Designing a nanobody against a Bacteroidales anti-sigma factor antagonist

This site on a Bacteroidales anti-sigma factor antagonist mixes hydrophobic helix faces with polar loops and a charged arginine. A binder has to cover the greasy surface while leaving the neighboring polar groups with partners or with access to water.

The target sequence is: MNVTIKEQDGNMVAFLAGSLDTAAAAETEKAMSPLNDVKGKDIIIDCTDLEYISSAGLRIFLGILQNAQTKGGHVYIKGINDKVRAIFAITGFSNIFQFK

The starting nanobody is: QVQLVESGGGVVQPGRSLRLSCAASGSISSIEIMGWYRQAPGKQRELVASIWIEVGFLNYADSVKGRFTISRDNSKNTMYLQMNSLKPEDTAVYYCYALDLSGLAGPGGEIKTYWGQGTQVTVSS

Predicted complex (target, then binder):
């Protein structure tokens, strides 16, 4: 599980690659923590190379969304595969997040 | 096993309010999401509202935003749906549901879903 954060076109983009299983959650949350300092900009979580997400991973995404909302920013999800999409559908993430 | 028991449904006039309750019992410590679905005659079951119990995140369908409020009494393991400004299109059987996500830890993990028996809400003039 690897995280890369870049600024692109005035947005903060986090690129996720690999499996965000329970074992990877603590390190992934730490690697994504710079997104908590974003103010007034949109955040894109690019899941193009994300293979799997656990319940611990879903909670990381929710924490990022809640933090961004208190600071006037929006969070977008990009590029989920069919497995992740099915998890998002049953947990309600399809309705919680905006998608690009 | 998790048991969910809904109450509070009924027949009301448009513009009125109802409050639904869902009492949860059994092996509830692993439940991470609770909420409400509804199913109108001839339509597919649709999400109405949900709550992520530990984080407190609330989710609403666009059709009910501003009118419905989901809440939970932490001490009673009871979830509520306050339905204000009811419309005829809100007529449906309302189902309480709960998700156990503890198995969603790695590839091949499963989500367990629990449903109540449903309570009828009818909004008619």
């Amino acid at each position: 599980m690897n995280v890369t954060i870049k600024e692109q076109d005035g947005n903060m983009v986090a690129f996720l690659a690999g499996s965000l299983d329970t074992a990877a959650a603590a390190e992934t949350e730490k690697a994504m923590s710079p997104l908590n300092d974003v103010k007034g900009k949109d955040i894109i979580i690019d899941c193009t190379d994300l293979e799997y997400i656990s319940s611990a991973g879903l909670r990381i995404f929710l924490g990022i969304l809640q933090n961004a909302q208190t600071k006037g920013g929006h969070v977008y999800i990009k590029g989920i595969n069919d497995k992740v999409r099915a998890i998002f559908a049953i947990t309600g993430f399809s309705n919680i997040f905006q998608f690009k | 096993q998790v048991q969910l028991v809904e109450s509070g449904g009924g027949v009301v006039q448009p513009g009125r309010s109802l409050r639904l309750s869902c009492a949860a019992s059994g092996s509830i410590s692993s439940i991470e999401i609770m909420g409400w679905y509804r199913q109108a005659p001839g339509k597919q079951r649709e999400l109405v509202a949900s709550i992520w119990i530990e984080v407190g995140f609330l989710n609403y369908a666009d059709s009910v935003k501003g009118r419905f409020t989901i809440s939970r009494d932490n001490s009673k393991n009871t979830m509520y749906l306050q339905m204000n400004s009811l419309k005829p299109e809100d007529t449906a059987v309302y189902y309480c549901y709960a998700l156990d996500l503890s198995g969603l830890a790695g590839p091949g993990g499963e989500i367990k879903t629990y449903w109540g028996q449903g309570t009828q809400v009818t909004v008619s003039s």

Numbering runs sequentially along each chain, not by an antibody scheme. All structures and binding effects here are inferred by computation, not observed. Every substitution is in the binder, and each mutant is built on and compared with the baseline, the best design so far, which stays in place unless a replacement is named.

The first mutant combines Trp52Val and Ala105Tyr. In CDR2, Trp52 rests on target Leu58, Leu62 and Phe93, while in CDR3, Ala105 hydrogen-bonds through its backbone to target Thr22. Affinity probably sinks far below the baseline. No reliable pose emerges. Valine may be too small for the hydrophobic patch, but the two substitutions cannot be separated here.

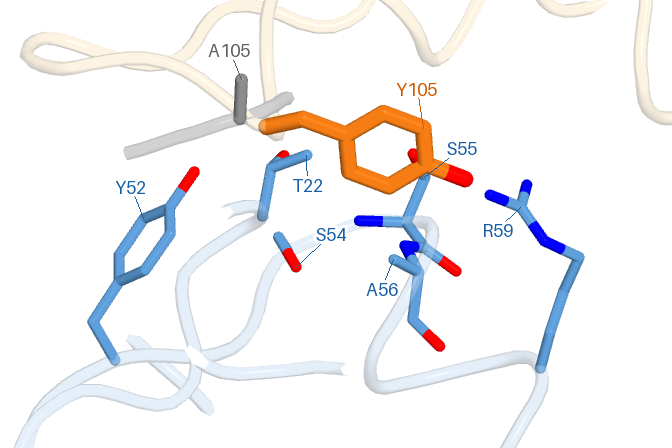
Ala105Tyr is overlaid on the earlier pose near target Thr22 and Ser54, with the old side chain gray, the new one orange and target residues blue. Each close-up shows one of several predicted models, with close polar atoms joined by dashes; the discussion ignores those that don't recur across predictions.

Leu104Ser alters a CDR3 residue that lies against target Tyr52, Ser54, Ser55 and Ile87 and pairs its backbone with Ser55. The predicted result is a loss of binding. Serine keeps only a backbone hydrogen bond to target Tyr52, and binder Leu101 loses its bond to target Ser55. Leucine's bulk probably helps seat the loop.

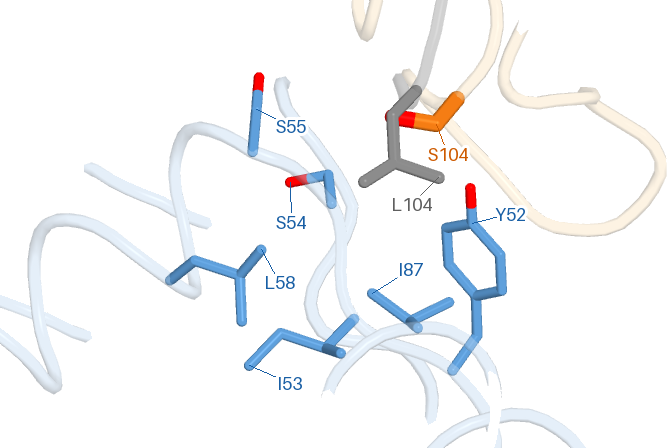
Leu104Ser is shown with target Tyr52, Ser54, Ser55 and Ile87.

Phe57Ile comes with Ala105Thr. Phe57, in CDR2, touches target Leu62, Leu65, Gln66 and Ile96, and Ala105 holds target Thr22 by backbone bonds. The pair seems favorable to binding in the model and becomes the baseline. Ile57 gives up target Leu65, while Thr105 adds packing against target Thr22. Binder Trp52 and Val55 gain hydrogen bonds to the target's Thr91 backbone and Gln66, respectively. CDR2 may settle more snugly, though neither substitution can be credited alone.

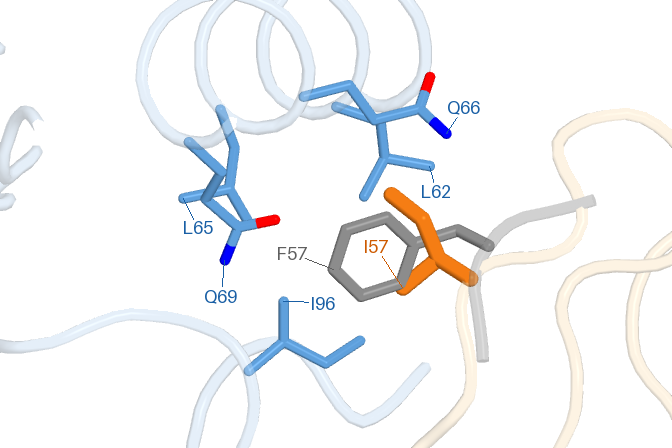
Phe57Ile is shown with target Leu62, Leu65, Gln66 and Ile96.

Trp52Gly and Pro107Arg replace the tryptophan on the target's hydrophobic patch and a CDR3 proline leaning on target Tyr52. This mutant's affinity probably falls far below the baseline. Gly52 makes no lasting contact, and binder Leu99 leaves target Ile90. Arg107 retains target Tyr52 and forms a salt bridge with target Glu51, which presumably cannot repay the loss of a large buried ring.

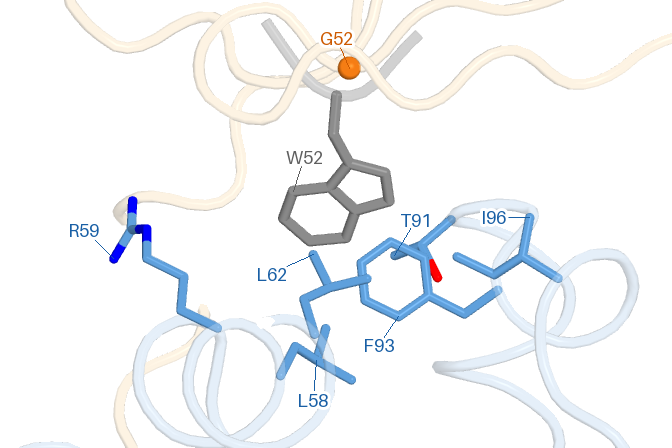
Trp52Gly is shown with target Leu58, Leu62, Thr91 and Phe93.

Leu104Gln and Pro107Val change the leucine against target Ser54, Ser55 and Ile87 and the proline on target Tyr52. Were the binder to take on both, a large loss of binding would be expected. The model finds no dependable pose, so contacts offer no explanation. A polar amide at 104 and a less constrained loop could each contribute.

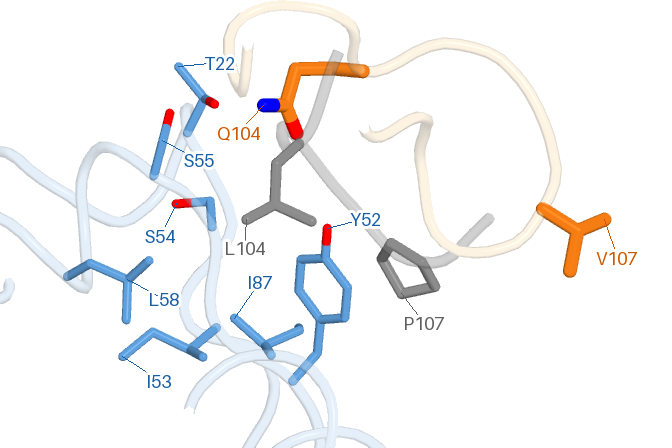
Leu104Gln and Pro107Val are overlaid on the earlier pose near target Tyr52, Ser55 and Ile87.

Leu104Asp puts a charge in place of that same leucine, which reaches target Ile87. It appears strongly unfavorable to predicted binding. Aspartate hydrogen-bonds to target Tyr52 and Ser55 but loses Ile87. The new bonds probably do not cover the cost of stripping water from a carboxylate and giving up nonpolar contact.

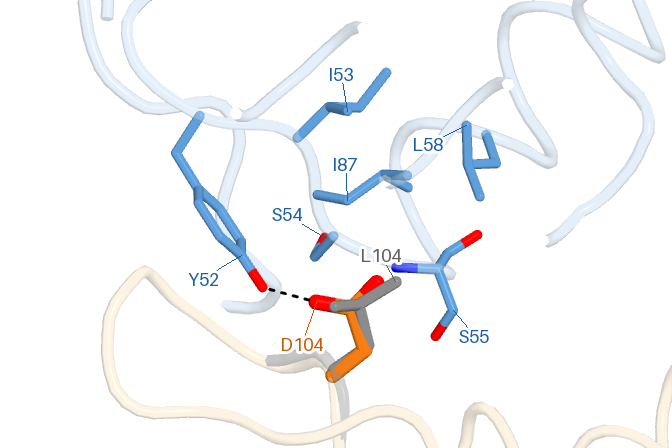
Leu104Asp is shown with target Tyr52, Ser54, Ser55 and Ile87.

Pro107Trp enlarges the residue resting on target Tyr52. Affinity probably drops below the baseline. Tryptophan keeps that contact and also reaches target Lys83, so the contacts do not explain the decline. Proline may matter for the shape it imposes on CDR3.

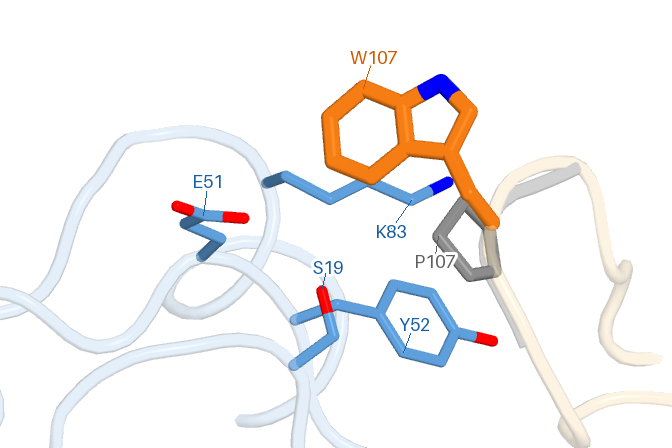
Pro107Trp is shown with target Tyr52 and Lys83.

Gly106Ile and Gly109Trp add side chains to CDR3, where Gly106 makes a backbone hydrogen bond to target Tyr52 and Gly109 only grazes it. The computed result is a large loss of binding. Ile106 keeps the bond and touches target Asp21, while Trp109 finds no stable partner. The loop may need backbone angles that glycine adopts most easily.

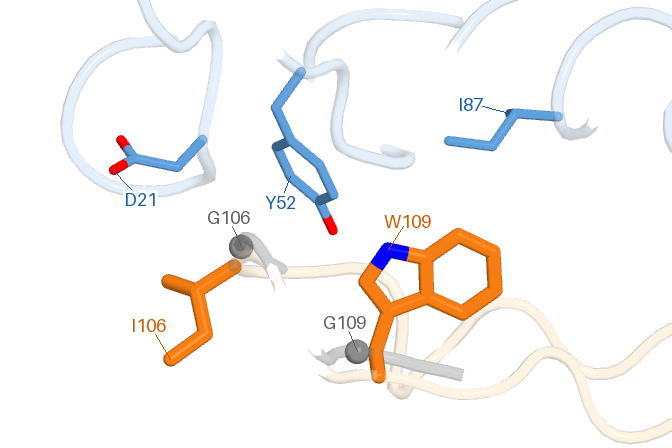
Gly106Ile and Gly109Trp are shown with target Asp21, Tyr52 and Ile87.

Val55Phe changes a CDR2 residue whose only contact is a backbone hydrogen bond to target Gln66. It seems favorable to binding in the model and is carried forward as the baseline. The bond survives, and the ring now lies across target Arg59, Leu62 and Gln66. It probably covers helix surface that valine cannot reach, including the nonpolar stems of the arginine and glutamine.

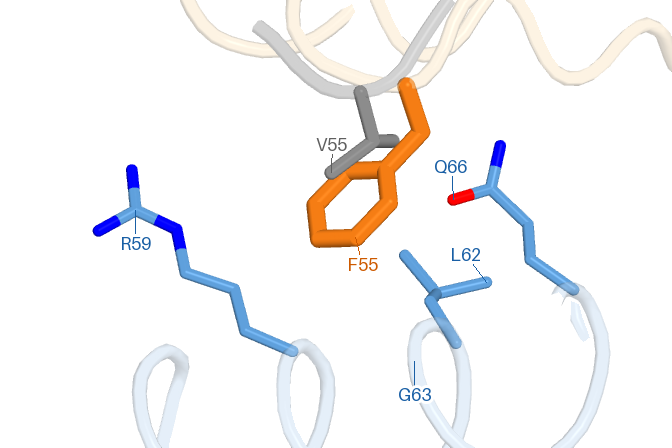
Val55Phe is shown with target Arg59, Leu62, Gly63 and Gln66.

Ile57Leu swaps isomers at a position touching target Leu62, Gln66 and Ile96. Affinity probably sinks below the baseline. Of those partners, leucine keeps only Ile96. Binder Trp52 also loses its packing on target Thr91, and binder Asn59 its hydrogen bond to target Asn95. Moving the branch point apparently disturbs the fit of neighboring CDR2 residues.

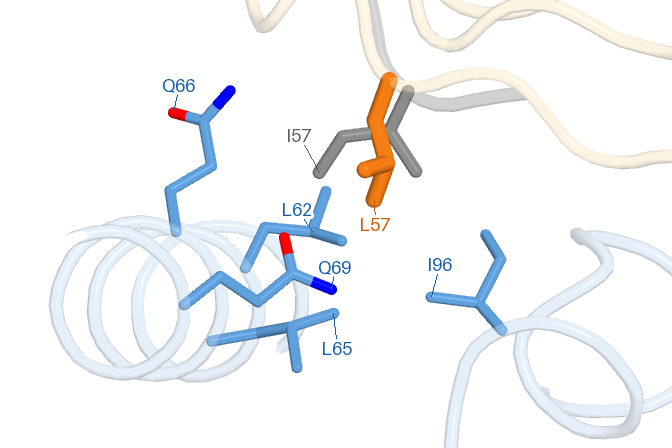
Ile57Leu is shown with target Leu62, Gln66 and Ile96.

Leu104Phe offers a larger hydrophobe where leucine meets target Ser54, Ser55 and Ile87. Were the binder to adopt it, the predicted loss of binding would be large. The ring keeps these partners and adds target Tyr52 and Ile53, so lost contacts are not the explanation. It may crowd a space that suits leucine.

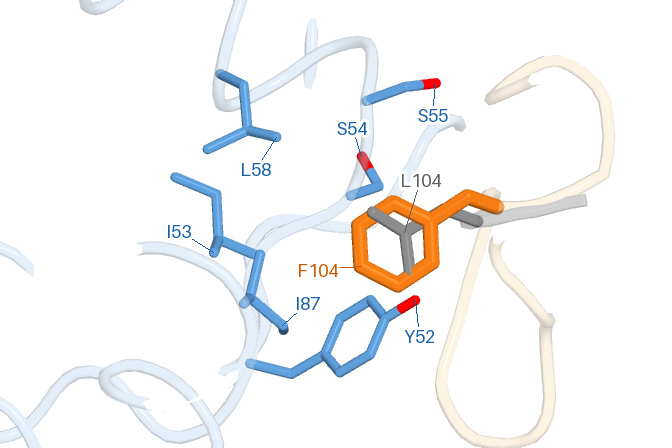
Leu104Phe is shown with target Tyr52, Ile53, Ser55 and Ile87.

Leu99Tyr and Leu104Ile change the CDR3 leucines that touch target Ile90 and, at 104, target Ser54, Ser55 and Ile87. Together they appear strongly unfavorable to computed binding. Tyr99 stays on Ile90, but Ile104 loses Ile87, and binder Leu101 stops packing against target Ser55. Branching next to the backbone may fit poorly at 104, though the tyrosine could share the blame.

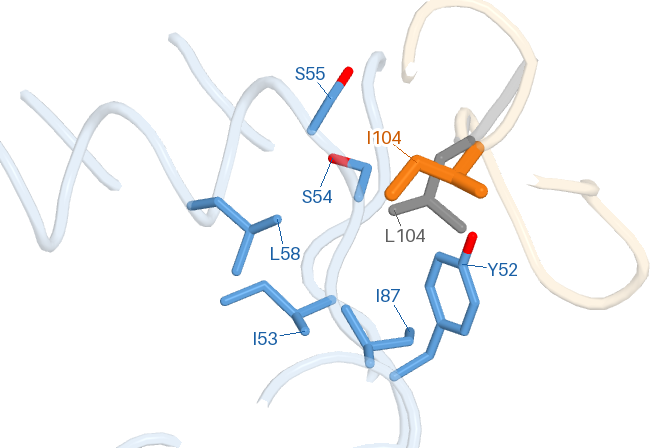
Leu104Ile is shown with target Ser54, Ser55 and Ile87.

Phe55His and Gly106Val replace the ring over target Arg59, Leu62 and Gln66 and the glycine bonded to target Tyr52. Affinity probably falls below the baseline. His55 loses target Gln66 and binder Trp52 no longer packs against target Thr91, while Val106 keeps its backbone bond. A smaller, more polar ring or a strained CDR3 could be responsible.

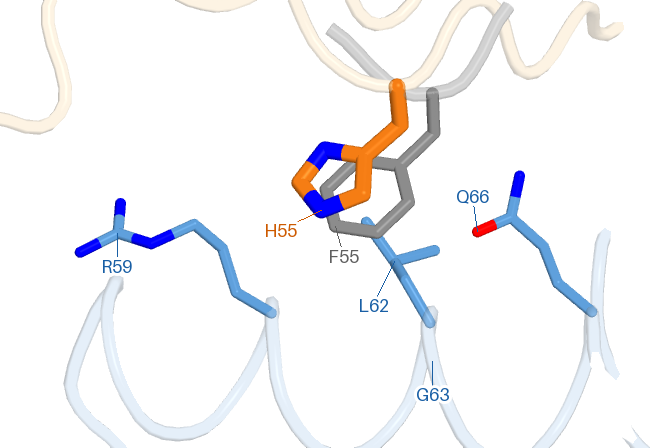
Phe55His is shown with target Arg59, Leu62 and Gln66.

Phe55Val removes that same ring from target Arg59, Leu62 and Gln66, and Ile111Pro alters a CDR3 residue resting on target Ile90. The expected result is a loss of binding. Pro111 still touches Ile90, but Val55 retains only its backbone bond to Gln66. Since Val55Phe alone improves the prediction, reversing it probably explains at least part of this loss.

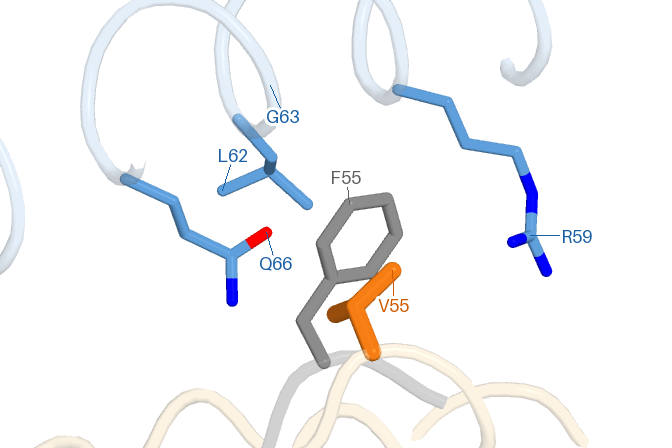
Phe55Val is shown with target Arg59, Leu62 and Gln66.

Trp52Arg accompanies Leu101Gln. Trp52 covers target Leu58, Leu62, Thr91 and Phe93, and Leu101, in CDR3, touches target Ser55 and Thr91. The pair seems highly unfavorable to modelled binding. No trustworthy pose is found. Both put polar groups where nonpolar side chains sit against the target, and either could be costly.

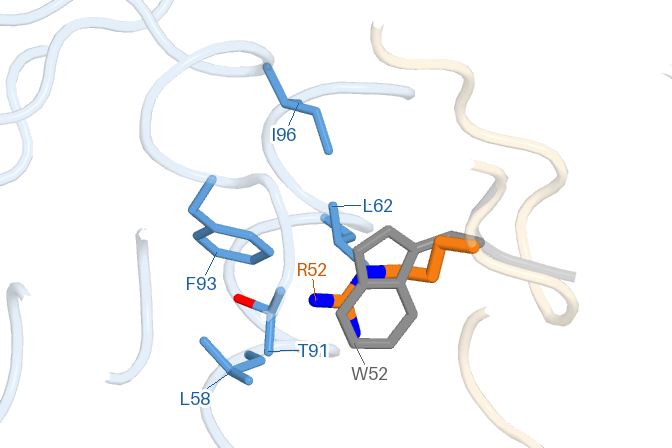
Trp52Arg is overlaid on the earlier pose near target Leu58, Leu62 and Phe93.

Leu104Val shortens the side chain lying against target Ser54, Ser55 and Ile87. Affinity probably drops below the baseline. Valine preserves the backbone bonds to Ser55 but packs only against Ser54. With smaller, larger and polar replacements all predicted to fare worse, this position appears to select for leucine's shape as well as its hydrophobicity.

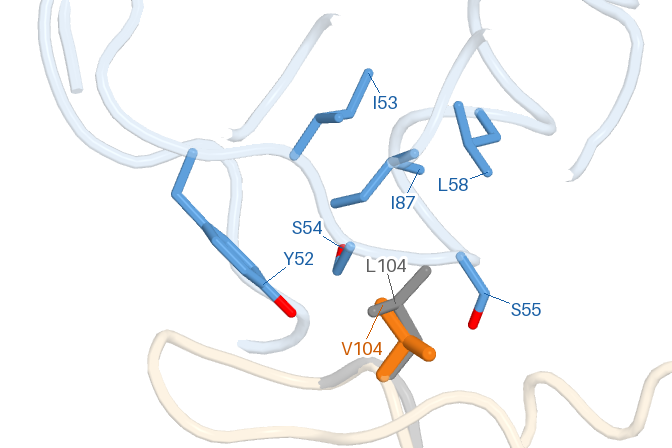
Leu104Val is shown with target Ser54, Ser55 and Ile87.

Leu58Pro and Asn59Phe change adjacent CDR2 residues. Leu58 only brushes target Ile96, while Asn59 touches target Gly92, Asn95 and Ile96 and hydrogen-bonds to Asn95. Were the binder to take on both, the predicted result would be improved binding, so this mutant becomes the baseline. Phe59 gives up the hydrogen bond but extends its packing to target Thr91, and the backbone of binder framework Tyr60 regains a bond to target Asn95. Pro58 stays marginal to the interface. Broader nonpolar cover or a stiffer backbone could account for the gain.

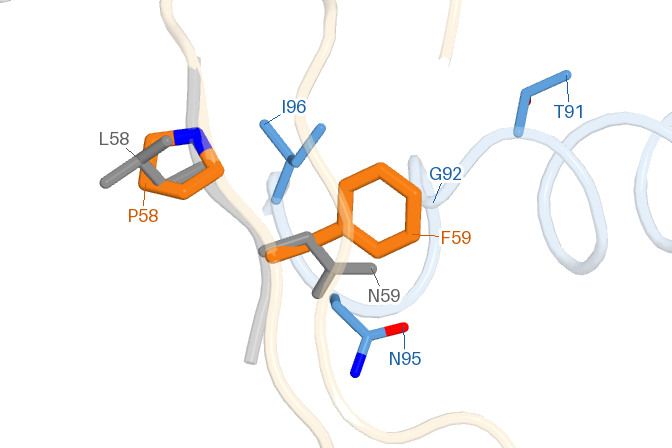
Asn59Phe and Leu58Pro are shown with target Thr91, Gly92, Asn95 and Ile96.

Glu54Tyr and Thr105Tyr replace a CDR2 glutamate that barely reaches target Arg59 and the threonine packed and bonded against target Thr22. They appear unfavorable to predicted binding. Tyr54 finds no consistent partner, and Tyr105 keeps the backbone bonds but loses the packing. Removing a negative charge near the arginine may also hurt. That a pose persists with Tyr105 suggests Trp52Val is the greater problem in the first mutant.

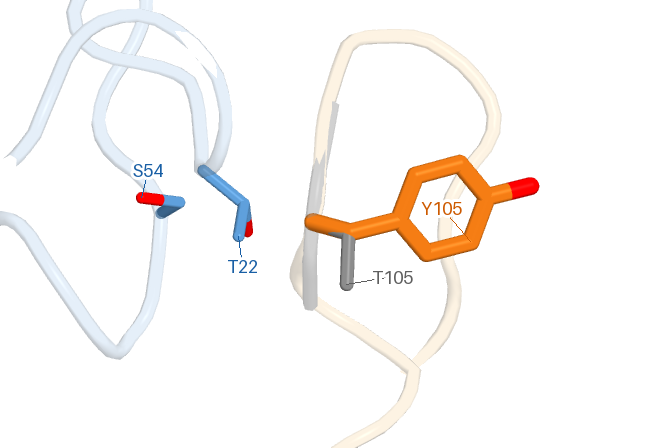
Thr105Tyr is shown with target Thr22 and Ser54.

Ile33Val and Thr105Ala trim the CDR1 residue touching target Thr91 and the threonine against target Thr22. Affinity probably stays level with the baseline, which is retained. Val33 loses its contact, and Ala105 keeps just the backbone bonds. Unless the effects cancel, neither packing contact matters much, which points to Phe57Ile as the likelier source of the gain it shares with Ala105Thr.

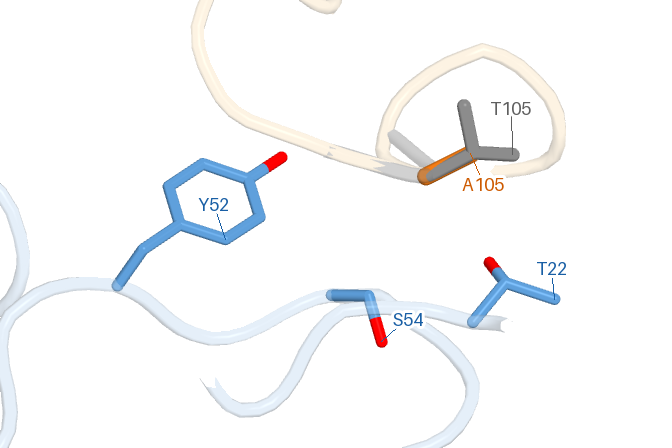
Thr105Ala is shown with target Thr22, Tyr52 and Ser54.

The best design carries Val55Phe, Phe57Ile, Leu58Pro, Asn59Phe and Ala105Thr. It is predicted to bind far better than the starting nanobody, and its interface is modelled with confidence.

Its sequence is: QVQLVESGGGVVQPGRSLRLSCAASGSISSIEIMGWYRQAPGKQRELVASIWIEFGIPFYADSVKGRFTISRDNSKNTMYLQMNSLKPEDTAVYYCYALDLSGLTGPGGEIKTYWGQGTQVTVSS

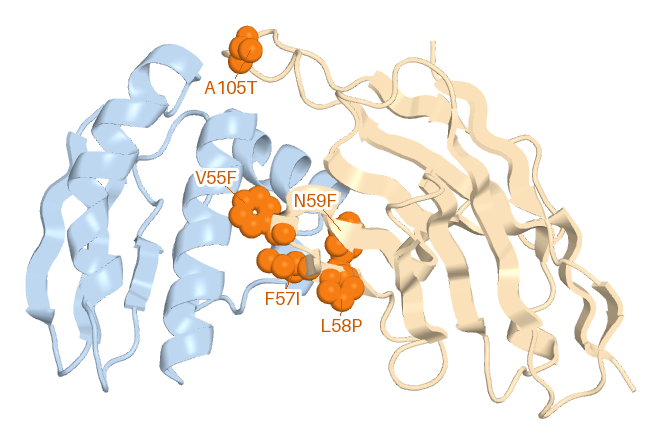
The final complex is shown with the target pale blue, the binder pale orange and side chains that differ from the start as orange spheres.

The predictions favor broad, well-fitted nonpolar cover of the target's helices by CDR2. That means binder Trp52 on target Leu58, Leu62, Thr91 and Phe93, Phe55 across target Arg59, Leu62 and Gln66, and Ile57 against target Leu62, Gln66 and Ile96. Binder Phe59, supported only in combination with Pro58, extends that cover over target Gly92 and Asn95. The salt bridge from binder Glu32 to target Arg59 remains, though its worth is untested.

In CDR3, the predictions favor leucine at 104, reaching target Ile87 while its backbone pairs with target Ser55. Binder 105 can be alanine or threonine, with its backbone bonded to target Thr22, and Gly106 and Pro107 are best kept beside target Tyr52. Binder Leu99, Leu101 and Ile111 add nonpolar contact around target Ile90 and Thr91, but none is tested alone. The modelled outcomes argue against shrinking or charging Trp52, changing the shape or polarity of Leu104, putting leucine at 57 and adding bulk to the CDR3 turn, even when a substitution brings new contacts.